# Mutating a minibinder against a DNA-binding response regulator

The target is a DNA-binding response regulator from Puia, possibly just one domain of the protein.

Target sequence: MSIQPPTHILVIDEIPLIAVGLHETFRFIDPAIRVEHTENVFTALSAKSFEAVDWQLIILGSTEENTPGSLLLPAAELKAKFPGSHLMIYTGTYDPHIIEKMKETGIDAYVHKAEPVDEIRKAYQYIMAGEPYISGIFHTLFFDYRYGVKR

The starting design, a 90-residue minibinder: MSEEERREIEKAIRALDEILEEMAETIKSLKGLLRLLEKIYEKVSAEGVNSRLVVMVLFKIAVKAEVNRNLEVVFQYIVDLRDEFREKLS

Here is the predicted structure of the unmutated complex.
């Protein structure tokens, strides 16, 4: 009887085609999902049109010249602004600081752009079930970083 | 395979052919490639026809370009995608 509200997803990425492709991916998962895009975190934090939306998921894409740990501050700002939103980091670069600080920062998923597109579906399913998700490439890299296979 | 699926694959092959031709002749940078992909997206969107496969192909290429940042790698990836789609039509 009651109408369920649509799932709203915000994609923050400098490359518009990333948002387009993610939108098509989510529409395949659930055609009722609504996806909005902005190119930078500043607009996501400051525009009234984004402030008014209850985002179920925010996807923070990489900037071209990330330094180690550089996404942690924007991630924390997004969680402070939208505390009810799940947060996914979606990058083409590996940063072990993300994995180390995910729980403290409130990052729910960390997905590498080189993974097959189906990884987005898996990450979404984990997040909606209340479970953290780290893509397989990052698991392997972090394990090697933290414990070393052999000096 | 449905007639609609076949038409989608044919559109994807045409887009991939266009990209490969431009990369061979004109495009010399990753940013130039990204601009071409966006132009193709705009053209396909303006046609108003179902173009989901083309859009996903453009997305995959944009991701590959960002991750690998090497035009030769991206060129070969596009060739491989086209070969894969051509095989589906046979």
């Amino acid at each position: 009887m009651s109408i369920q509200p649509p799932t709203h997803i915000l994609v923050i990425d400098e490359i518009p085609l990333i948002a387009v492709g993610l939108h098509e991916t989510f529409r395949f998962i659930d055609p009722a999902i609504r996806v909005e895009h902005t190119e930078n975190v500043f607009t996501a934090l400051s525009a009234k049109s984004f402030e008014a939306v209850d985002w179920q998921l925010i996807i923070l894409g990489s900037t071209e010249e990330n330094t180690p740990g550089s996404l942690l501050l924007p991630a924390a700002e997004l969680k402070a602004k939208f505390p009810g939103s799940h947060l996914m980091i979606y990058t083409g670069t590996y940063d072990p600081h993300i994995i180390e600080k995910m729980k403290e920062t409130g990052i729910d998923a960390y997905v590498h752009k080189a993974e097959p597109v189906d990884e987005i579906r898996k990450a979404y399913q984990y997040i909606m079930a209340g479970e953290p998700y780290i893509s397989g490439i990052f698991h392997t890299l972090f394990f090697d970083y933290r414990y070393g296979v052999k000096r | 395979m449905s007639e609609e699926e076949r038409r989608e694959i044919e559109k994807a092959i045409r887009a991939l052919d266009e990209i490969l031709e431009e990369m061979a002749e004109t495009i010399k940078s990753l940013k130039g490639l990204l601009r071409l992909l966006e132009k193709i997206y705009e053209k396909v969107s303006a046609e108003g026809v179902n173009s989901r496969l083309v859009v996903m192909v453009l997305f995959k290429i944009a991701v590959k370009a960002e991750v690998n940042r090497n035009l030769e790698v991206v060129f070969q990836y596009i060739v491989d995608l086209r070969d894969e789609f051509r095989e589906k039509l046979s």

The site centres on the target helix running from P16 to F28, with I15, S62, Y90, K113 and V117 nearby. It is largely nonpolar, bordered by charged residues such as D13, E24 and K113. The binder faces it with helices 2 and 3.

All structures and binding effects here come from computation, so they are plausible estimates rather than measurements. Each mutant is built on and compared with the reference, the best design up to that point.

## Mutant 1

Four binder residues change: E to H at position 38, M to L at 56, L to A at 58 and E to S at 66. E38 rests on the target's P16 and L17, M56 on E24, and L58 on L17. E66 lies against I15, hydrogen-bonds to S62 and forms a salt bridge with K113.

The mutant is predicted to bind more weakly. H38 and A58 only graze the target, L56 has no lasting contact, and S66 hydrogen-bonds to S62 and K113. Thinner packing and the lost salt bridge are plausible causes, but their effects cannot be separated.

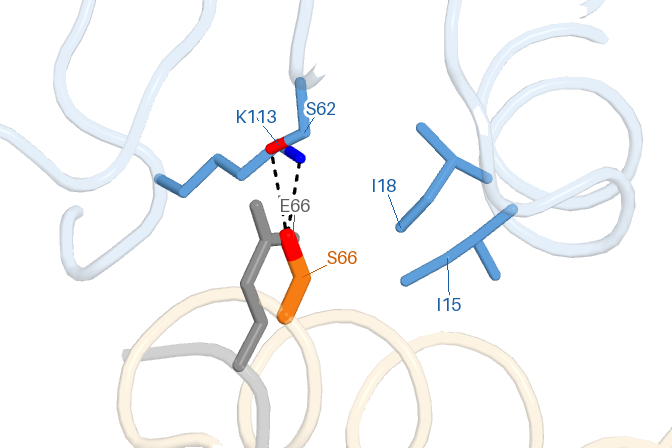
E to S at position 66, with the old side chain in gray, the new one in orange and target residues I15, I18, S62 and K113 in blue. These views use one predicted model apiece and draw its polar contacts as dashes; some don't hold up in repeat predictions, and the text doesn't count them.

## Mutant 2

The mutation is K to R at position 60, a helix 3 residue with no persistent target contact.

Predicted binding is essentially unchanged, and the reference stays. R60 also keeps clear of the target, as might be expected of a conservative swap. A salt bridge appears between the binder's R52 and the target's E24 without evident benefit.

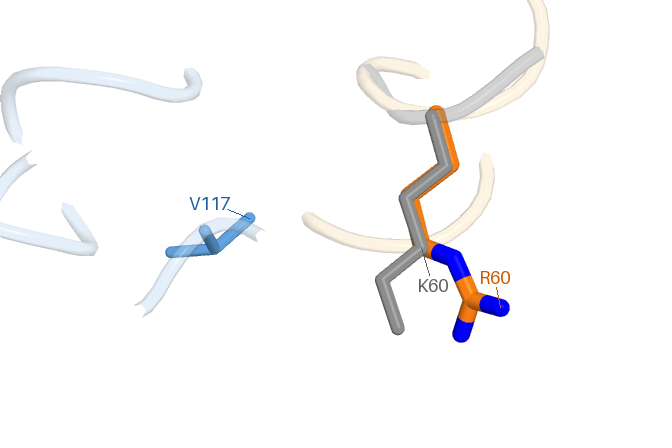
K to R at position 60, with target V117.

## Mutant 3

I changes to T at position 27, in a binder loop that does not engage the target here.

This is predicted to stabilize the complex, and the mutant becomes the reference. T27 makes no steady contact either, although the binder's M56 now meets the target's V117. Any effect is presumably indirect, and the contacts do not reveal how it arises.

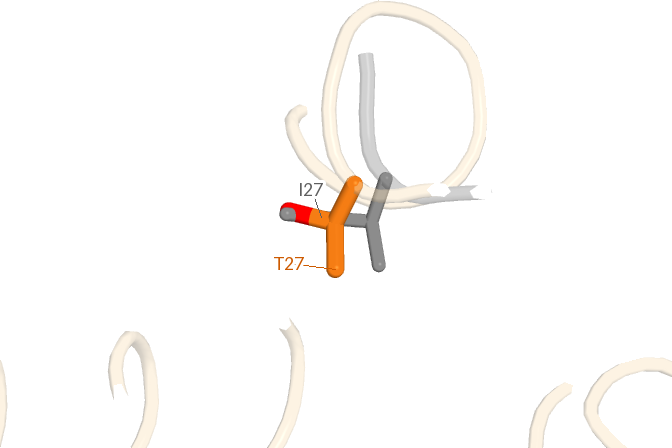
I to T at position 27, with no target residue near enough to draw.

## Mutant 4

F changes to P at position 59, where the ring sits on the target's I18 and G21.

Predicted binding is far weaker. P59 touches V20 and G21 but misses I18. Glycine has no side chain, so G21 probably leaves a hollow that a phenyl ring covers well. Proline offers much less surface and may also distort helix 3.

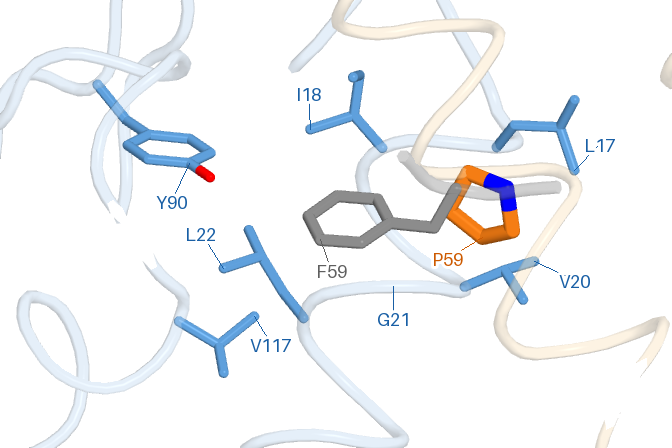
F to P at position 59, with target residues including I18, V20 and G21.

## Mutant 5

This mutant combines L to Y at position 34, E to I at 38, F to M at 59 and E to S at 66. In the reference, L34 touches the target's I15, E38 touches P16 and L17, F59 covers I18 and G21, and E66 engages I15, S62 and K113.

Together they are predicted to destabilize the complex severely. Y34, I38 and M59 keep the old partners, and M59 adds L22, but S66 merely brushes I15. Losing the rigid ring or the salt bridge could be responsible, though neither is tested alone here.

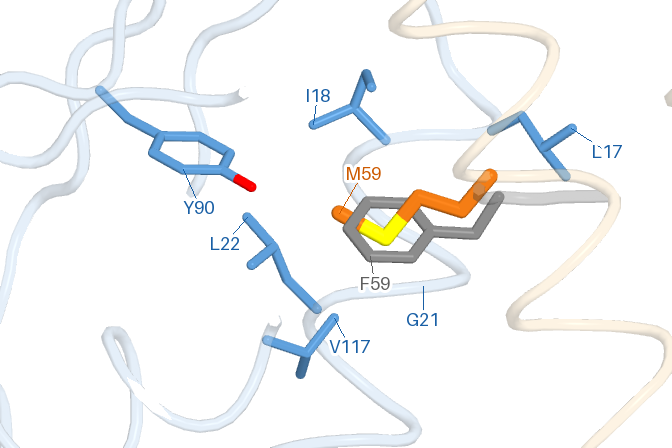
F to M at position 59, with target residues including I18, G21 and L22.

## Mutant 6

E changes to D at position 66. The glutamate contacts the target's I15, S62 and K113 while lying near the similarly charged D13.

The mutant is predicted to bind more tightly and takes over as the reference. D66 retains the I15 contact and the K113 salt bridge, remains near D13, and lacks the S62 hydrogen bond in this model. A shorter acid may hold its charge by K113 with less flexibility to give up, but no added contact explains the gain.

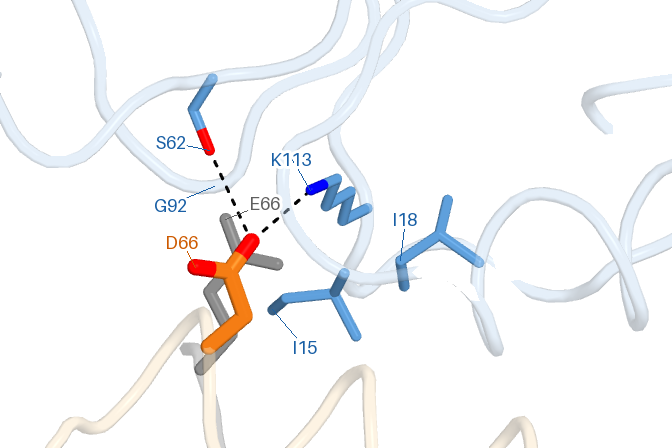
E to D at position 66, with target residues including I15, S62 and K113.

## Mutant 7

R changes to M at position 52, where the arginine leans on the target's F28.

Weaker binding is predicted. M52 lies against E24 instead. A nonpolar side chain is probably a poor neighbour for this carboxylate, which prefers water or a hydrogen-bond donor.

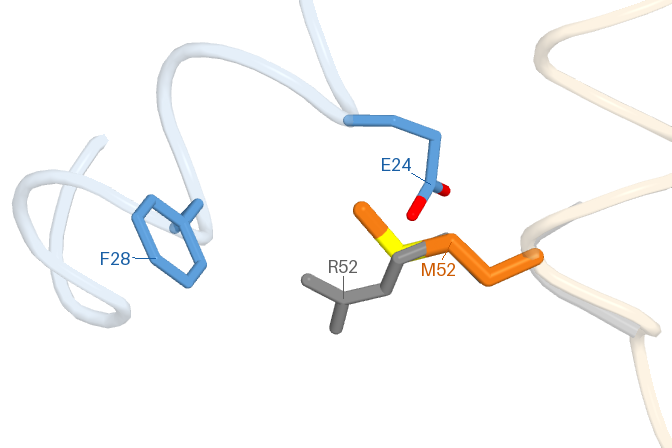
R to M at position 52, with target E24 and F28.

## Mutant 8

The mutations are R to D at position 35, E to Q at 38, N to R at 50 and V to L at 63. R35 and N50 have no steady partners. E38 touches the target's P16 and L17, and V63 touches K113.

The set is predicted to stabilize the complex, so all four enter the reference. D35 and R50 stay off the target, and Q38 only skims it. L63 reaches I18 and Y90 as well as K113, while the binder's F59 gains L22 and its V67 gains K113. Fuller nonpolar packing is an appealing explanation, but no single mutation can take the credit.

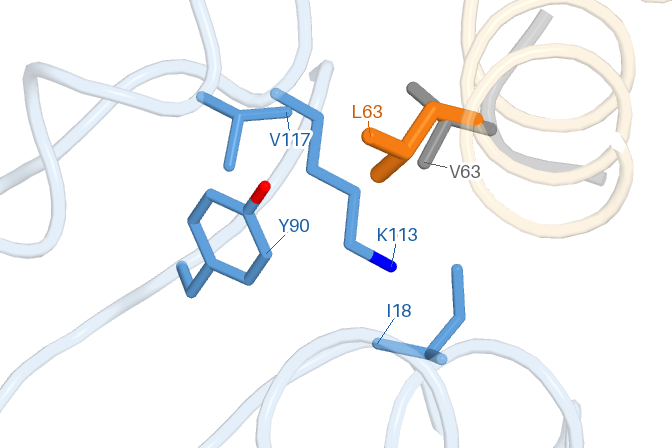
V to L at position 63, with target I18, Y90, K113 and V117.

## Mutant 9

F changes to L at position 59. The ring now contacts the target's I18, G21, L22 and V117.

The model predicts weaker binding. L59 keeps these partners except L22, and the binder's D66 trades its S62 hydrogen bond, present in this reference, for contact with target T63. Hydrophobicity alone seems insufficient: leucine probably fills the hollow less well than a flat ring.

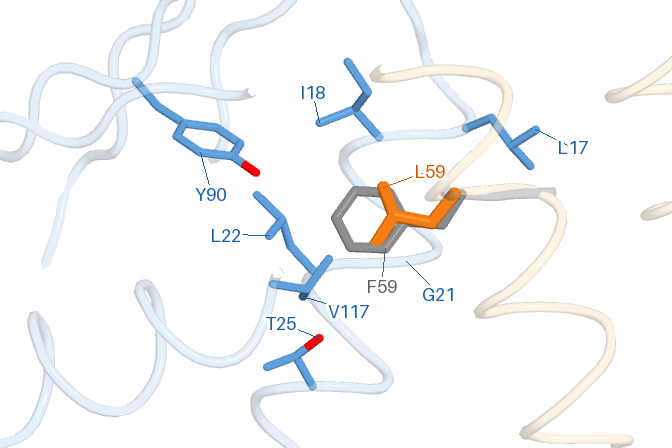
F to L at position 59, with target residues including I18, G21, L22 and V117.

## Mutant 10

F changes to R at position 59, again replacing the ring on target I18, G21, L22 and V117.

This mutation is predicted to destabilize the complex greatly. R59 touches only G21, and the binder's L37, R52 and V55 lose their packing on L17, F28 and E24, respectively. A charge in this nonpolar hollow likely unsettles the wider interface.

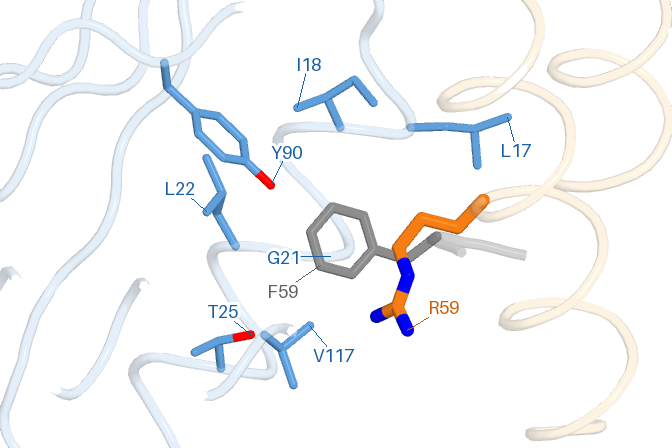
R in place of F at position 59, with target residues including I18, G21 and V117.

## Mutant 11

R changes to S at position 52. In the current reference, arginine forms a salt bridge with the target's E24, hydrogen-bonds to its backbone and rests on F28.

The mutant is predicted to bind about as tightly, so R52 stays. S52 simply hydrogen-bonds to E24. The salt bridge and F28 contact thus appear dispensable. Comparison with methionine, tested on an earlier reference, suggests that polarity matters more than length.

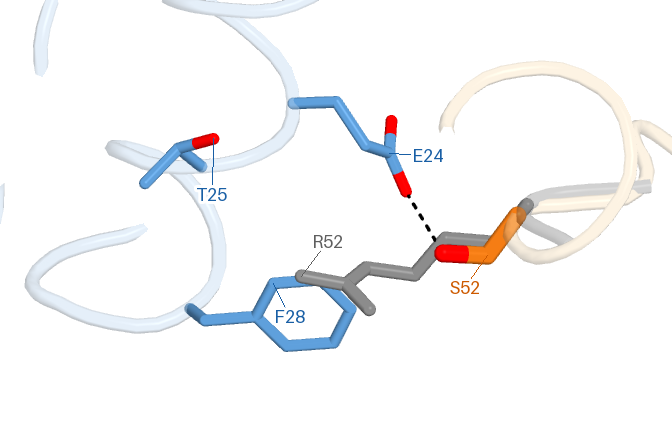
R to S at position 52, with target E24, T25 and F28.

## Mutant 12

The changes are L to F at position 37, V to Y at 55, M to V at 56 and F to W at 59. L37 contacts the target's L17, V55 contacts E24, M56 contacts V117, and F59 occupies the hollow at G21.

Predicted binding is much weaker, and the model cannot place the binder reliably, leaving no contacts to interpret. The larger aromatic side chains may overcrowd the interface.

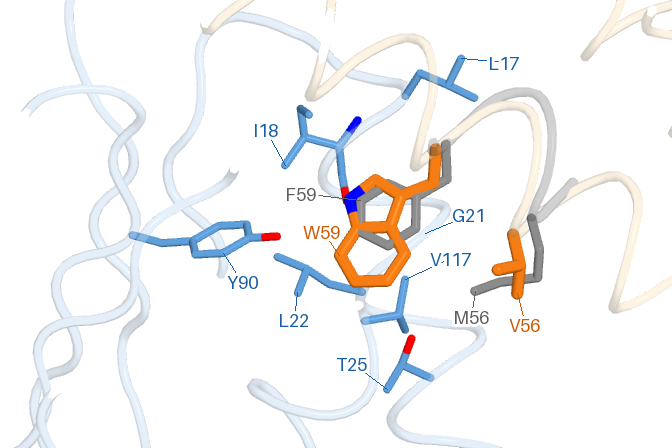
F to W at position 59 and M to V at 56, with target residues including I18, G21 and V117.

## Mutant 13

Here Y changes to M at position 41, R to F at 52, F to I at 59 and L to W at 63. Y41 lies on the target's L17 and V20, R52 on E24 and F28, F59 over G21, and L63 on I18, Y90 and K113.

A large destabilization is predicted, again with an uncertain binding arrangement. Removing the ring at 59 while adding bulk at 63 could spoil the fit, but this is conjecture.

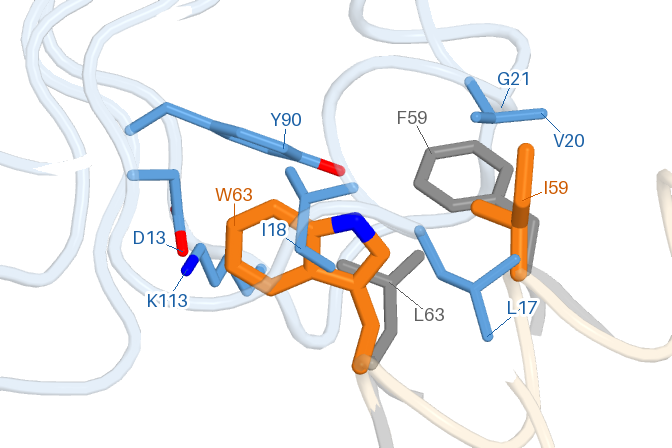
L to W at position 63 and F to I at 59, overlaid on the reference pose, with target residues including I18, G21, Y90 and K113.

## Mutant 14

L changes to I at positions 34 and 37, Y to W at 41 and R to W at 52. The original residues contact the target's I15 (L34), L17 (L37), L17 and V20 (Y41), and E24 and F28 (R52).

The combination is predicted to bind more weakly. Each replacement keeps the same neighbours, and the binder's V67 adds target A114, but the polar bonds to E24 disappear. That fits a preference for polarity at 52, although altered shapes elsewhere may contribute.

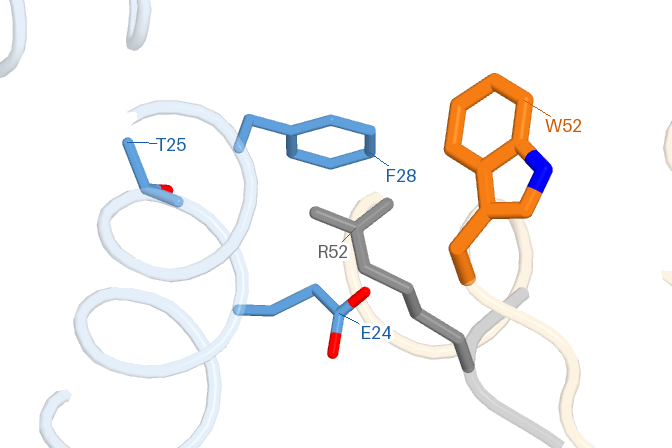
R to W at position 52, with target E24, T25 and F28.

## Mutant 15

The mutations are Y to S at position 41, R to M at 52, A to V at 62 and R to Y at 69. Y41 covers the target's L17 and V20, R52 engages E24 and F28, A62 touches L17, and R69 grazes E14.

These are predicted to destabilize the complex. V62 reaches I15, L17 and I18, but S41 and M52 make only glancing contact, Y69 has no steady partner, and the binder's L37 leaves L17. The losses probably outweigh any gain, and methionine at 52 was already unfavourable alone.

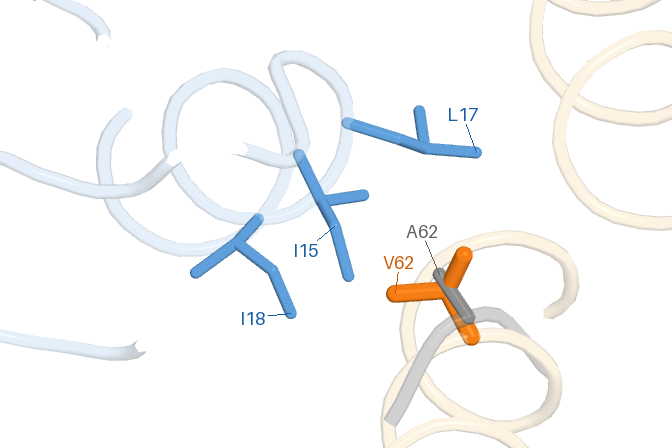
A to V at position 62, with target I15, L17 and I18.

## The final design

Mutant 8 is the best design overall. It carries I to T at position 27, R to D at 35, E to Q at 38, N to R at 50, V to L at 63 and E to D at 66. It is predicted to bind far more tightly than the start, with a confidently modelled interface.

Final sequence: MSEEERREIEKAIRALDEILEEMAETTKSLKGLLDLLQKIYEKVSAEGVRSRLVVMVLFKIALKADVNRNLEVVFQYIVDLRDEFREKLS

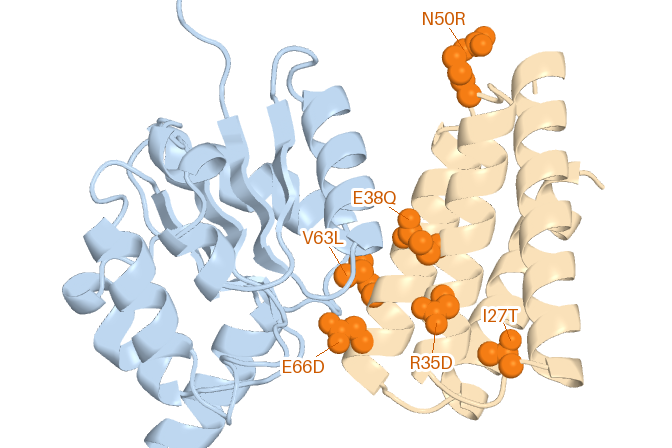
The final complex, with the target in pale blue, the binder in pale orange and side chains that differ from the start as orange spheres.

## What this target wants

Most clearly, the predictions favor phenylalanine at binder position 59, over the target's I18, G21, L22 and V117. Around it, the binder's L34, L37, Y41 and A62 cover the target's I15, L17 and V20, while L63 reaches I18 and Y90. These nonpolar choices were tested only in combinations, so their individual importance is less certain.

At the edges, the predictions favor a short acid at binder position 66, paired with target K113, and a polar residue such as arginine or serine at 52, beside target E24. They argue against proline, a positive charge or an aliphatic substitute at 59, a nonpolar residue at 52, and several bulky replacements at once.